# Mutating a minibinder against a gammaproteobacterial heme-binding protein

An arginine set in a loop, able to offer both a positive charge and a long flank for packing, marks the binding site on this heme-binding protein from Gammaproteobacteria. Nearby lie aromatic side chains and a helix bearing a leucine. The binder is a helical miniprotein of 89 residues. All structures and binding effects described here are predicted by computation, and none is measured.

Target sequence: MTSKLHNYVMALFFIFLSTTACAQEDESLMTYDLATRAMEAAEAYAREQGWNVTILITDQNNSVVMVRRLDGAGARTWDFATAKALAVNETGLSSGEYGRRILAQEIEEVEGAVTFAGGVPVFVNGQRIGAIATSGVRANQDEEVSIAGAETIGSTSSN

Starting binder sequence: MSLFTKLALLFRSEEKAYKIYQLIGDIMESDDADEELYQEVGMTPEDQSEFVKIVKSHRSEPVLSEKQQAELVNELKPLLQAVEKRASQ

Structure prediction before any mutation:
Amino acid sequence: MTSKLHNYVMALFFIFLSTTACAQEDESLMTYDLATRAMEAAEAYAREQGWNVTILITDQNNSVVMVRRLDGAGARTWDFATAKALAVNETGLSSGEYGRRILAQEIEEVEGAVTFAGGVPVFVNGQRIGAIATSGVRANQDEEVSIAGAETIGSTSSN
Amino acid sequence: MSLFTKLALLFRSEEKAYKIYQLIGDIMESDDADEELYQEVGMTPEDQSEFVKIVKSHRSEPVLSEKQQAELVNELKPLLQAVEKRASQ
């Protein structure tokens, strides 16, 4: 009698925890409208500089919301931008800062991420809503493009 | 061992190792390279030409595996050690 009641209670507890976890899973915080605003600014900055880049924007779950590969940006730039965004979404750091901390042995490598600058987090009210990553020019120039986009909708730091 | 760590073992300065990483990344994702960055790490024009040739020959994948990173560093090592040796004289 007691054993069956215990199993029933434990089964209900597991069901409740599973349902609650699924119901609390975050929706995409990087909305299409926010991504559009950031993308327009990032693209405008890249065009002003004469840079042919891929600009990739993800939500907080590393799901792609929007990508623009400008004419003259090689197909490989898509995969590099993806790998930069992964570093950002897994660590909360810019891909450049992720690279510095890897060199300093402060953190572990993220499988599939690159250690080159060009990806930045986007914070709104202290919450990371996603990442912007750019590839196609020098890594520090890629980062300038991403920052130009991020700063139109939020910031690149949690403050 | 990461690519940054492998490079850092070749230099007295982690800042120089990071600059080499930046050059590798720039070559891997574009043909555009900062001439001043090559000079800052102590490369001659001949060093630059060889460095670019080696890195471009390793562009088979966008994201290199640990084995592929080791192969790149091993091919670069004679050049990078020569660059570092000149800087220490």

Each mutant is built on the template, the best design so far, and compared with it. Mutations always refer to the binder.

## 1. E29K + D34H

This mutant ranks far worse than the starting design. In the template, E29 on binder helix 2 packs against target F80, forms a salt bridge with K84 and hydrogen-bonds to S135, although it also lies near the like-charged D142. Binder D34, in a loop, rests against target R138. The mutant has no reliable pose, so its contacts are unknown. A lysine facing K84 and the loss of an acid beside R138 are both plausible costs.

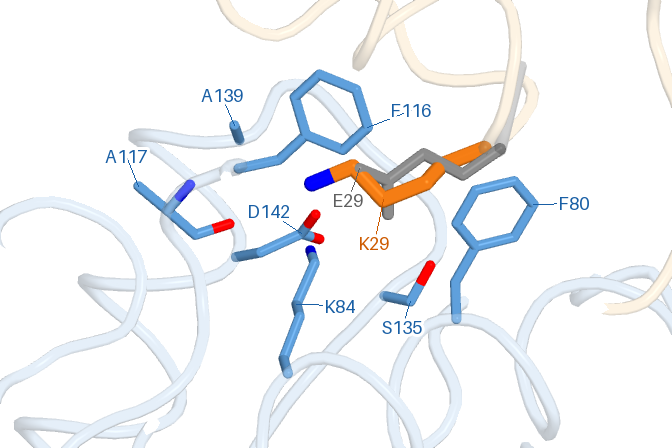
E29K, laid onto the earlier pose near target F80, K84, S135 and D142, with the old side chain gray, the new one orange and target residues blue. Throughout, dashed lines are the polar contacts of just the one model drawn; the text goes by what most predictions agree on, which may be fewer bonds.

## 2. Y21F + R59K + P62N

The result again ranks far worse. Binder Y21, on helix 2, only grazes target F116. In a binder loop, R59 lies against target R76 and hydrogen-bonds to it through the backbone, while P62 packs on target D79 and F80. The mutant cannot be placed with confidence. Exchanging the rigid proline ring for a polar asparagine may loosen this loop, but the three effects cannot be separated.

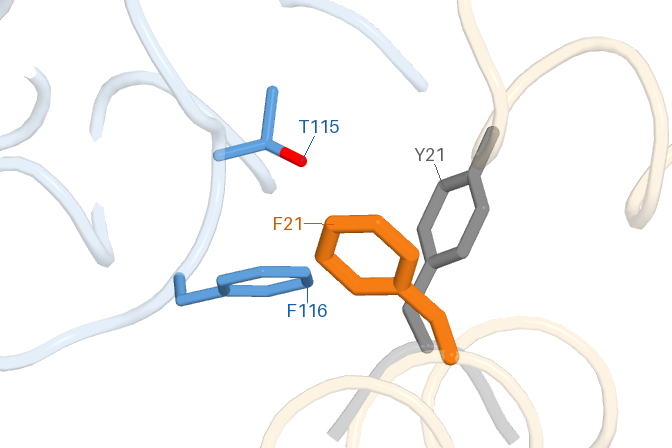
Y21F beside target T115 and F116.

## 3. E61K + V63I

These loop mutations leave the rank about the same, and the template is retained. Binder E61 scarcely reaches target R76, and K61 has no lasting contact. Binder V63 packs on target G112 and V114, whereas I63 keeps only G112. This edge of the interface appears to tolerate both the charge reversal and an extra methyl group.

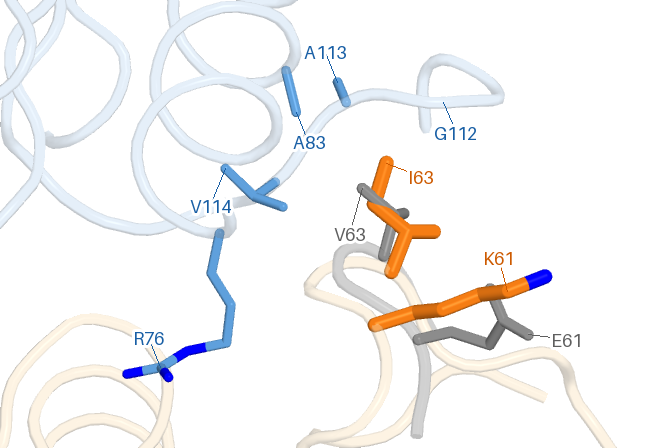
V63I and E61K with target R76, G112 and V114.

## 4. F4Y + E14Q + G25R

The combination ranks worse. Binder F4, on helix 1, packs against target L103, while on helix 2 E14 brushes L103 and G25 brushes target F116. No dependable pose emerges for the mutant. A hydroxyl beside the leucine could be unfavorable, as could a long, charged side chain where glycine takes up so little room.

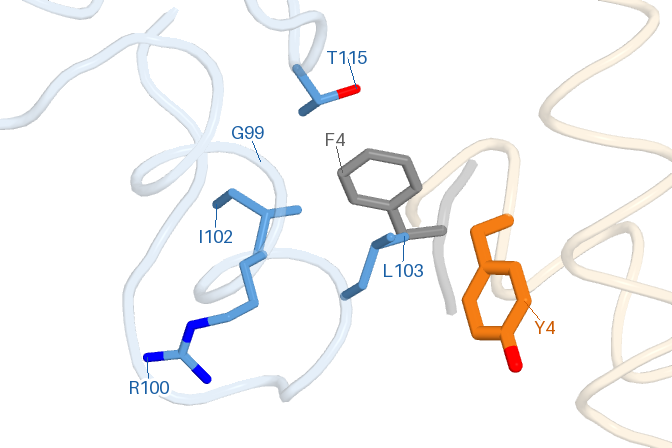
F4Y near target I102, L103 and T115.

## 5. S2Y + M28E + D32L

This mutant ranks far worse. Binder S2, near the N-terminus, sits against target E109. M28, on binder helix 2, packs on target F80 and makes a backbone hydrogen bond to R76, and the binder's loop residue D32 lightly touches target R138. The new pose is too uncertain to read. Glutamate is a poor substitute for methionine against an aromatic ring, and leucine cannot pair with arginine's charge, so either may contribute.

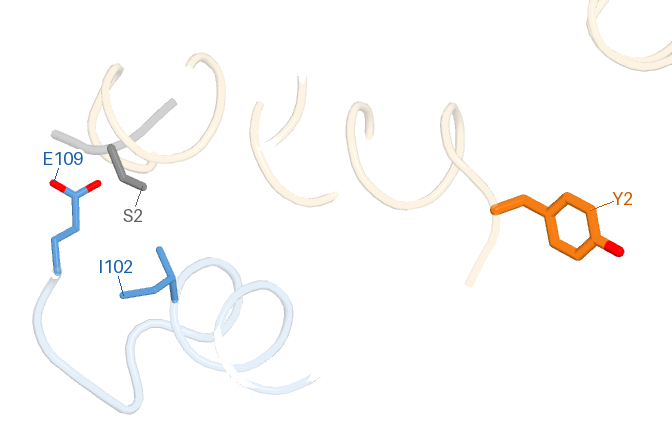
S2Y, laid onto the earlier pose, beside target I102 and E109.

## 6. L3K + D26Q + E29Q

Together these mutations rank worse. Binder L3 is marginal to target E109, but D26, on binder helix 2, packs on target R138 and hydrogen-bonds to the backbone of A139. The mutant neutralizes both D26 and E29, giving up the latter's salt bridge with target K84. With its placement unresolved, the cost cannot be assigned to any one position.

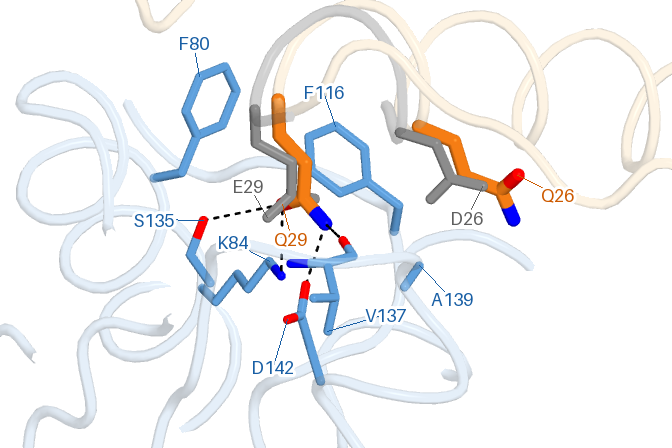
E29Q and D26Q with target F80, K84, S135, A139 and D142.

## 7. K6R + M28R + S65P

This mutant ranks better and becomes the template. Binder R28 keeps the backbone hydrogen bond to target R76 but here lacks methionine's packing on F80. Binder positions 6, on helix 1, and 65, in a loop, have no stable target contact before or after. Elsewhere, binder Y21 gains packing on target L103. That contact may help, and proline may stiffen the loop, but no single mutation can be credited.

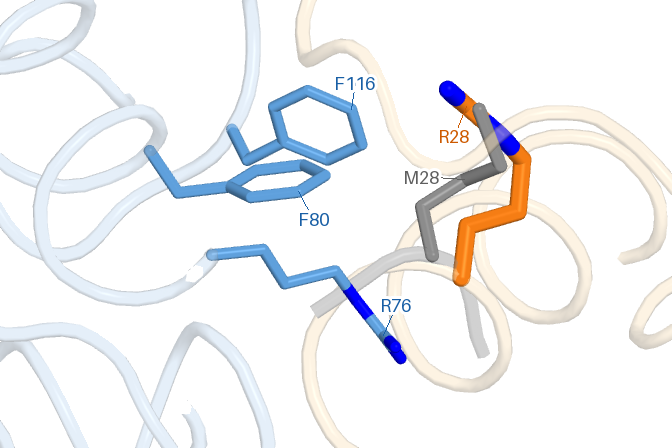
M28R beside target R76, F80 and F116.

## 8. G25M + D32E + V63I

Against the new template, this set ranks far worse. Binder M25 adds packing on target F80 and F116, and I63 again touches G112 without V114. Binder D32, which in this template packs on target R138 and forms a salt bridge with it, becomes a glutamate with no persistent contact. V63I is part of the neutral third mutant, so suspicion falls on the lost salt bridge or on crowding at position 25.

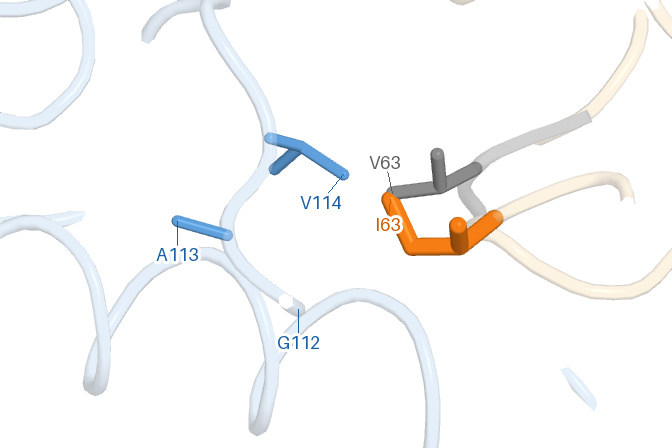
V63I next to target G112, A113 and V114.

## 9. R12K + Y21L

The pair ranks better, and both mutations are carried forward. Binder position 12, in a loop, stays out of steady contact. L21 preserves the tyrosine's packing on target L103 and gives up its hydrogen bond to T115. Binder F4 leaves L103, while binder S2 and T5 gain hydrogen bonds to target E109. The smaller leucine may let the binder's N-terminus settle against E109, although a role for R12K is not excluded.

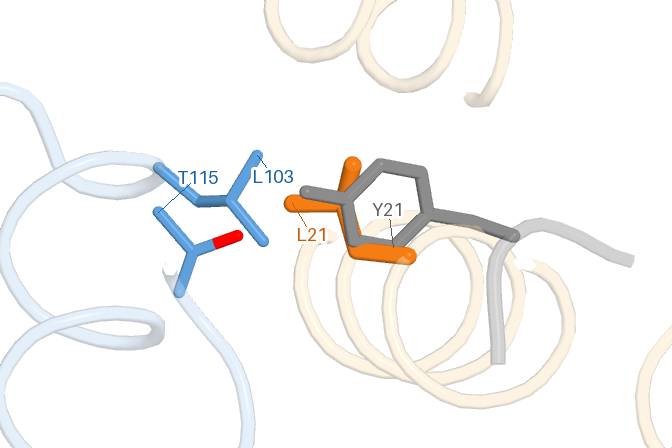
Y21L with target L103 and T115.

## 10. D26W + E29Q + A33H

This mutant ranks far worse. Binder W26 packs on target V137 and R138, but its hydrogen bond goes to the backbone of V137 instead of A139. Binder Q29 bonds to target S135 and D142 and loses K84 and F116, and H33 loses alanine's slight contact with R138. Despite new polar contacts elsewhere, binder S30 no longer packs on target V137, nor E14 on A104. The bulky tryptophan plausibly shifts helix 2 along the site.

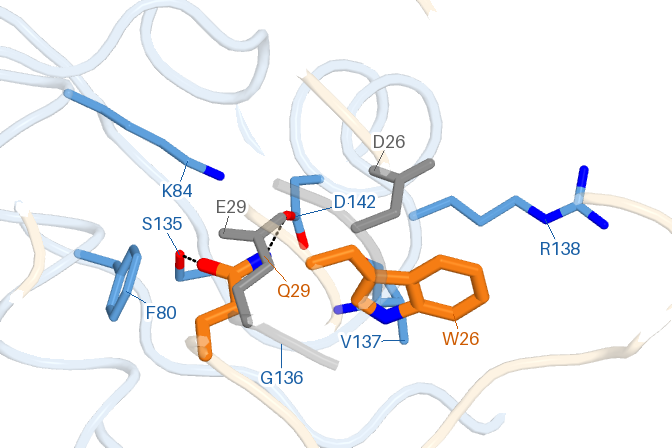
E29Q and D26W among target F80, K84, S135, V137, R138 and D142.

## 11. E29Q + V63I + E66L

Here the mutant ranks better and replaces the template. Binder Q29 retains packing on target F80 and F116 and the hydrogen bond to S135. The salt bridge with K84 becomes a hydrogen bond, and the like-charge pairing with D142 disappears. Binder I63 merely skims target G112 and V114, and L66, on helix 5, makes no steady contact.

A neutral amide suits a position between opposite charges, making E29Q the likeliest contributor, though it is not tested alone. Both lower-ranking mutants containing it also replace D26, which may account for the difference.

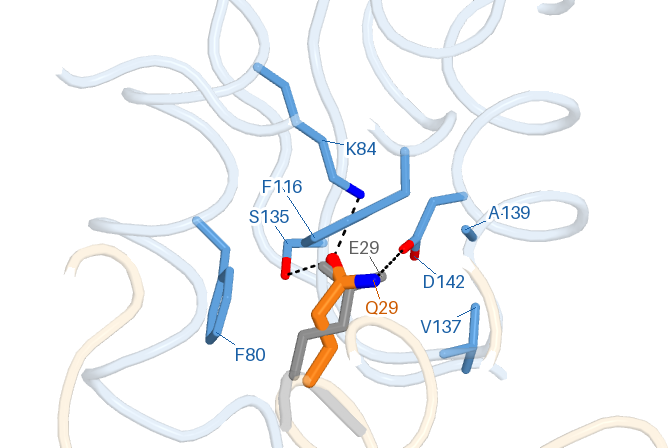
E29Q with target F80, K84, F116, S135 and D142.

## 12. E15L + A17L + S30V

These helix 2 mutations rank far worse. In the template, binder E15 forms a salt bridge with target R100, A17 packs on L103 and S30 packs on V137. The mutant finds no trustworthy pose. Leucine at 15 cannot make the salt bridge, and the larger side chains at 17 and 30 may not fit where small ones already touch the target.

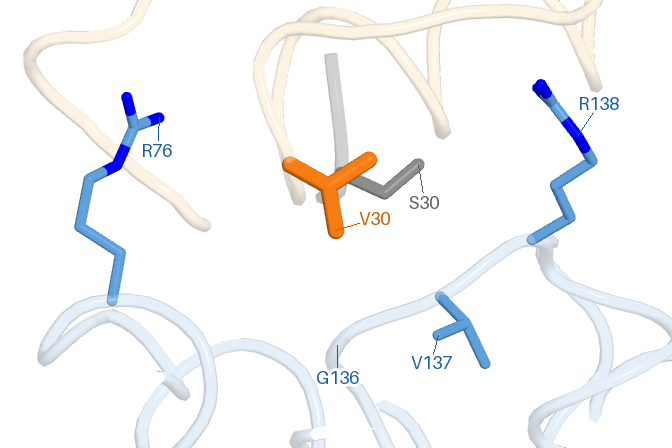
S30V near target G136, V137 and R138.

## 13. L9E + D32E + I63A

The mutant ranks far worse. Binder L9, on helix 1, packs on target L103, and E9 abandons that contact. E32 loses the salt bridge with target R138, while A63 packs on G112. Binder F4 gains target I102, but the S2 backbone and T5 lose their hydrogen bonds to target E109. Putting a charge by the leucine may unseat helix 1. D32E also breaks the salt bridge for a second time, suggesting that side-chain length matters there.

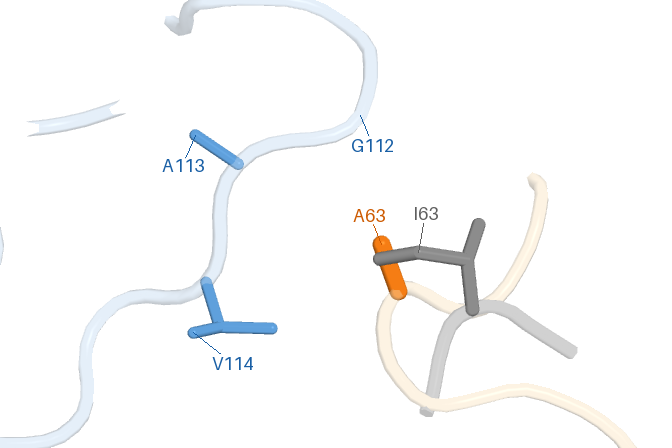
I63A beside target G112, A113 and V114.

## 14. S2A + L21I + I63L

Although the changes are chemically modest, the mutant ranks far worse. Binder A2 touches target E109 without serine's hydrogen bonds. I21 packs on target F116 instead of L103, and L63 moves to target A83. The binder's T5, L9 and E15 also lose their contacts with target E109, L103 and R100, respectively. The missing hydroxyl and isoleucine's different branching could each disturb this end of the interface.

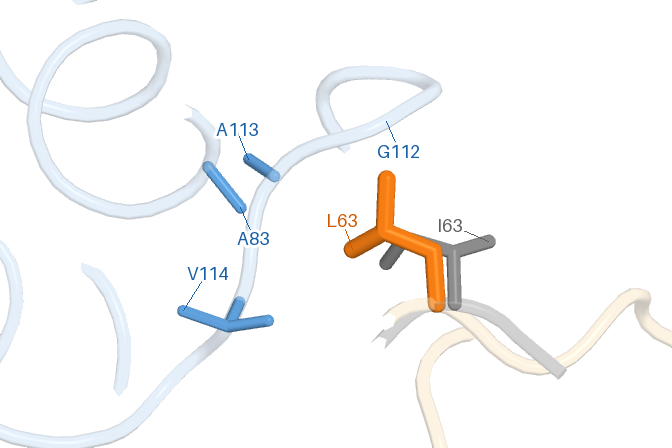
I63L with target A83, G112 and V114.

## 15. F4I + Q69L

This pair also ranks far worse. Neither binder position has a steady contact in the template. I4 now packs on target L103, L69 on helix 5 just reaches T115, and binder Q22 gains hydrogen bonds to the backbone of target T115 and A117. However, binder S2 and T5 lose their hydrogen bonds to target E109. The new contacts apparently do not compensate, and F4 may help position helix 1 without touching the target.

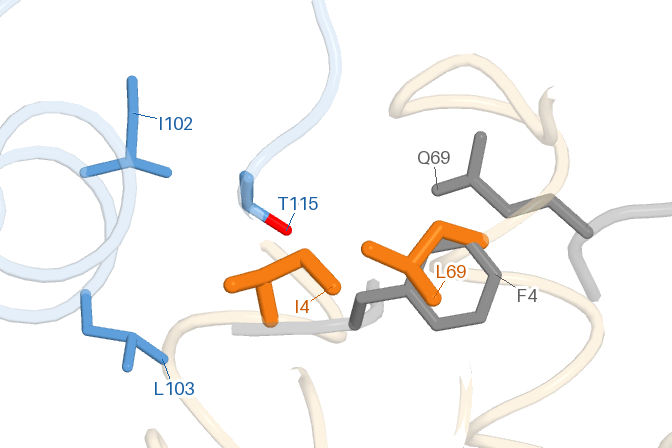
F4I and Q69L near target I102, L103 and T115, with the old binder laid onto the new pose.

## 16. S2R + A17Q + Q29D

The combination ranks far worse. Binder R2 keeps the backbone hydrogen bond to target E109 but not the side-chain one, and Q17 still packs on L103. Binder D29 forms a salt bridge with target K84, but brings a negative charge back beside D142 and loses F116. The contacts of binder E14, E15 and Y18 with target A104, R100 and G96, respectively, also disappear. The larger residue at 17 may push that part of helix 2 away.

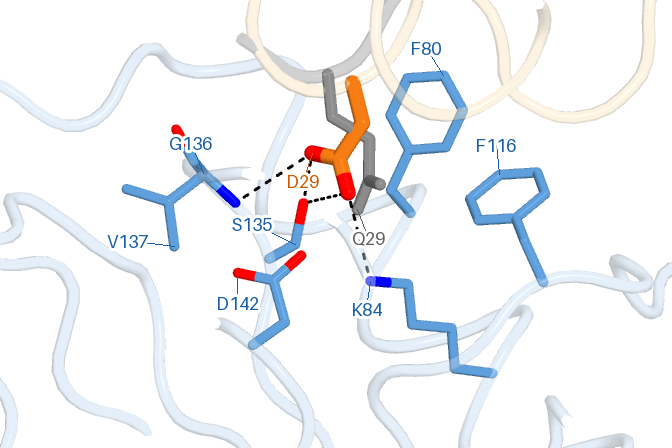
Q29D among target F80, K84, F116, S135 and D142.

## 17. M1T + S30T + I63V

This mutant ranks worse, so the template stands. Binder T1 loses methionine's packing on target Q105, T30 still packs on V137, and V63 packs on G112. Binder Q22 gains contacts with target T115, F116 and A117, while binder D31 loses its salt bridge with target R76. Threonine's extra methyl at 30 may displace the adjacent D31, though the loss at the N-terminus could matter as well.

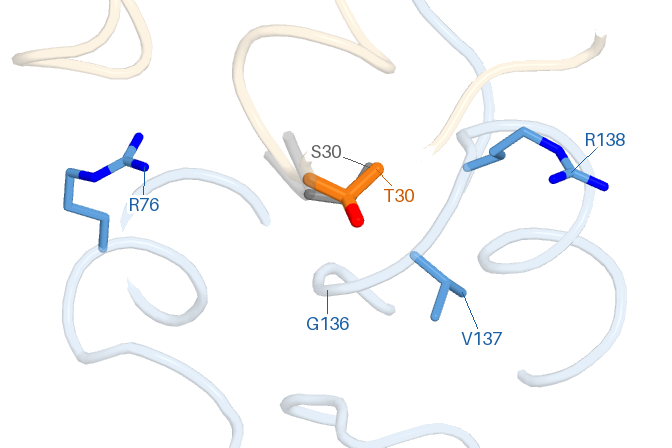
S30T near target R76, V137 and R138.

## The resulting design

Mutant 11 is the best design overall. It carries K6R + R12K + Y21L + M28R + E29Q + V63I + S65P + E66L, ranks far better than the start and has a confidently predicted interface, in which binder R28 does pack on target F80.

Final binder sequence: MSLFTRLALLFKSEEKAYKILQLIGDIRQSDDADEELYQEVGMTPEDQSEFVKIVKSHRSEPILPLKQQAELVNELKPLLQAVEKRASQ

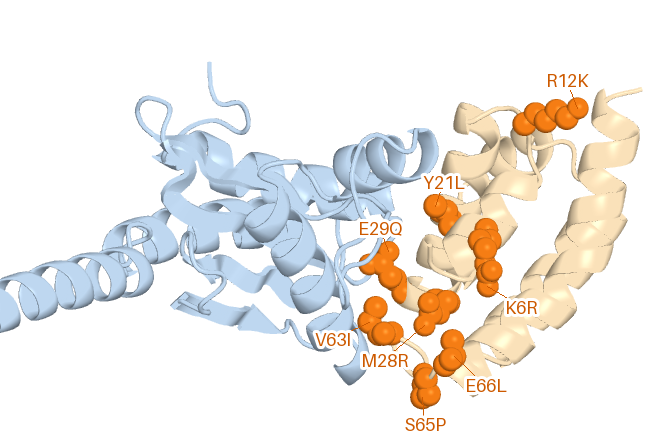
The final complex, with the target pale blue, the binder pale orange and side chains that differ from the start as orange spheres.

## What the predictions favor

Because every mutant combines mutations, the preferences at single positions are inferences. Around target L103, the predictions favor compact nonpolar packing from binder L9, A17 and L21, together with the aromatic Y18. Binder E15 supplies an acid for target R100, and the hydroxyl-bearing S2 and T5 hydrogen-bond to target E109.

Between target K84 and D142, a neutral glutamine at binder position 29 is favored, bonding to K84 and S135 while packing on F80 and F116. Binder R28 and P62 also cover F80. The target's arginines are met by short acids, with binder D31 at R76 and binder D26 and D32 at R138, while the small S30 fits against target V137.

The predictions argue against added bulk at binder positions 17, 25, 26 and 30, a charge at 9, lysine at 29 and a longer acid at 32. Extra contacts are best avoided when they cost the hydrogen bonds to target E109 or the salt bridges with the target's arginines.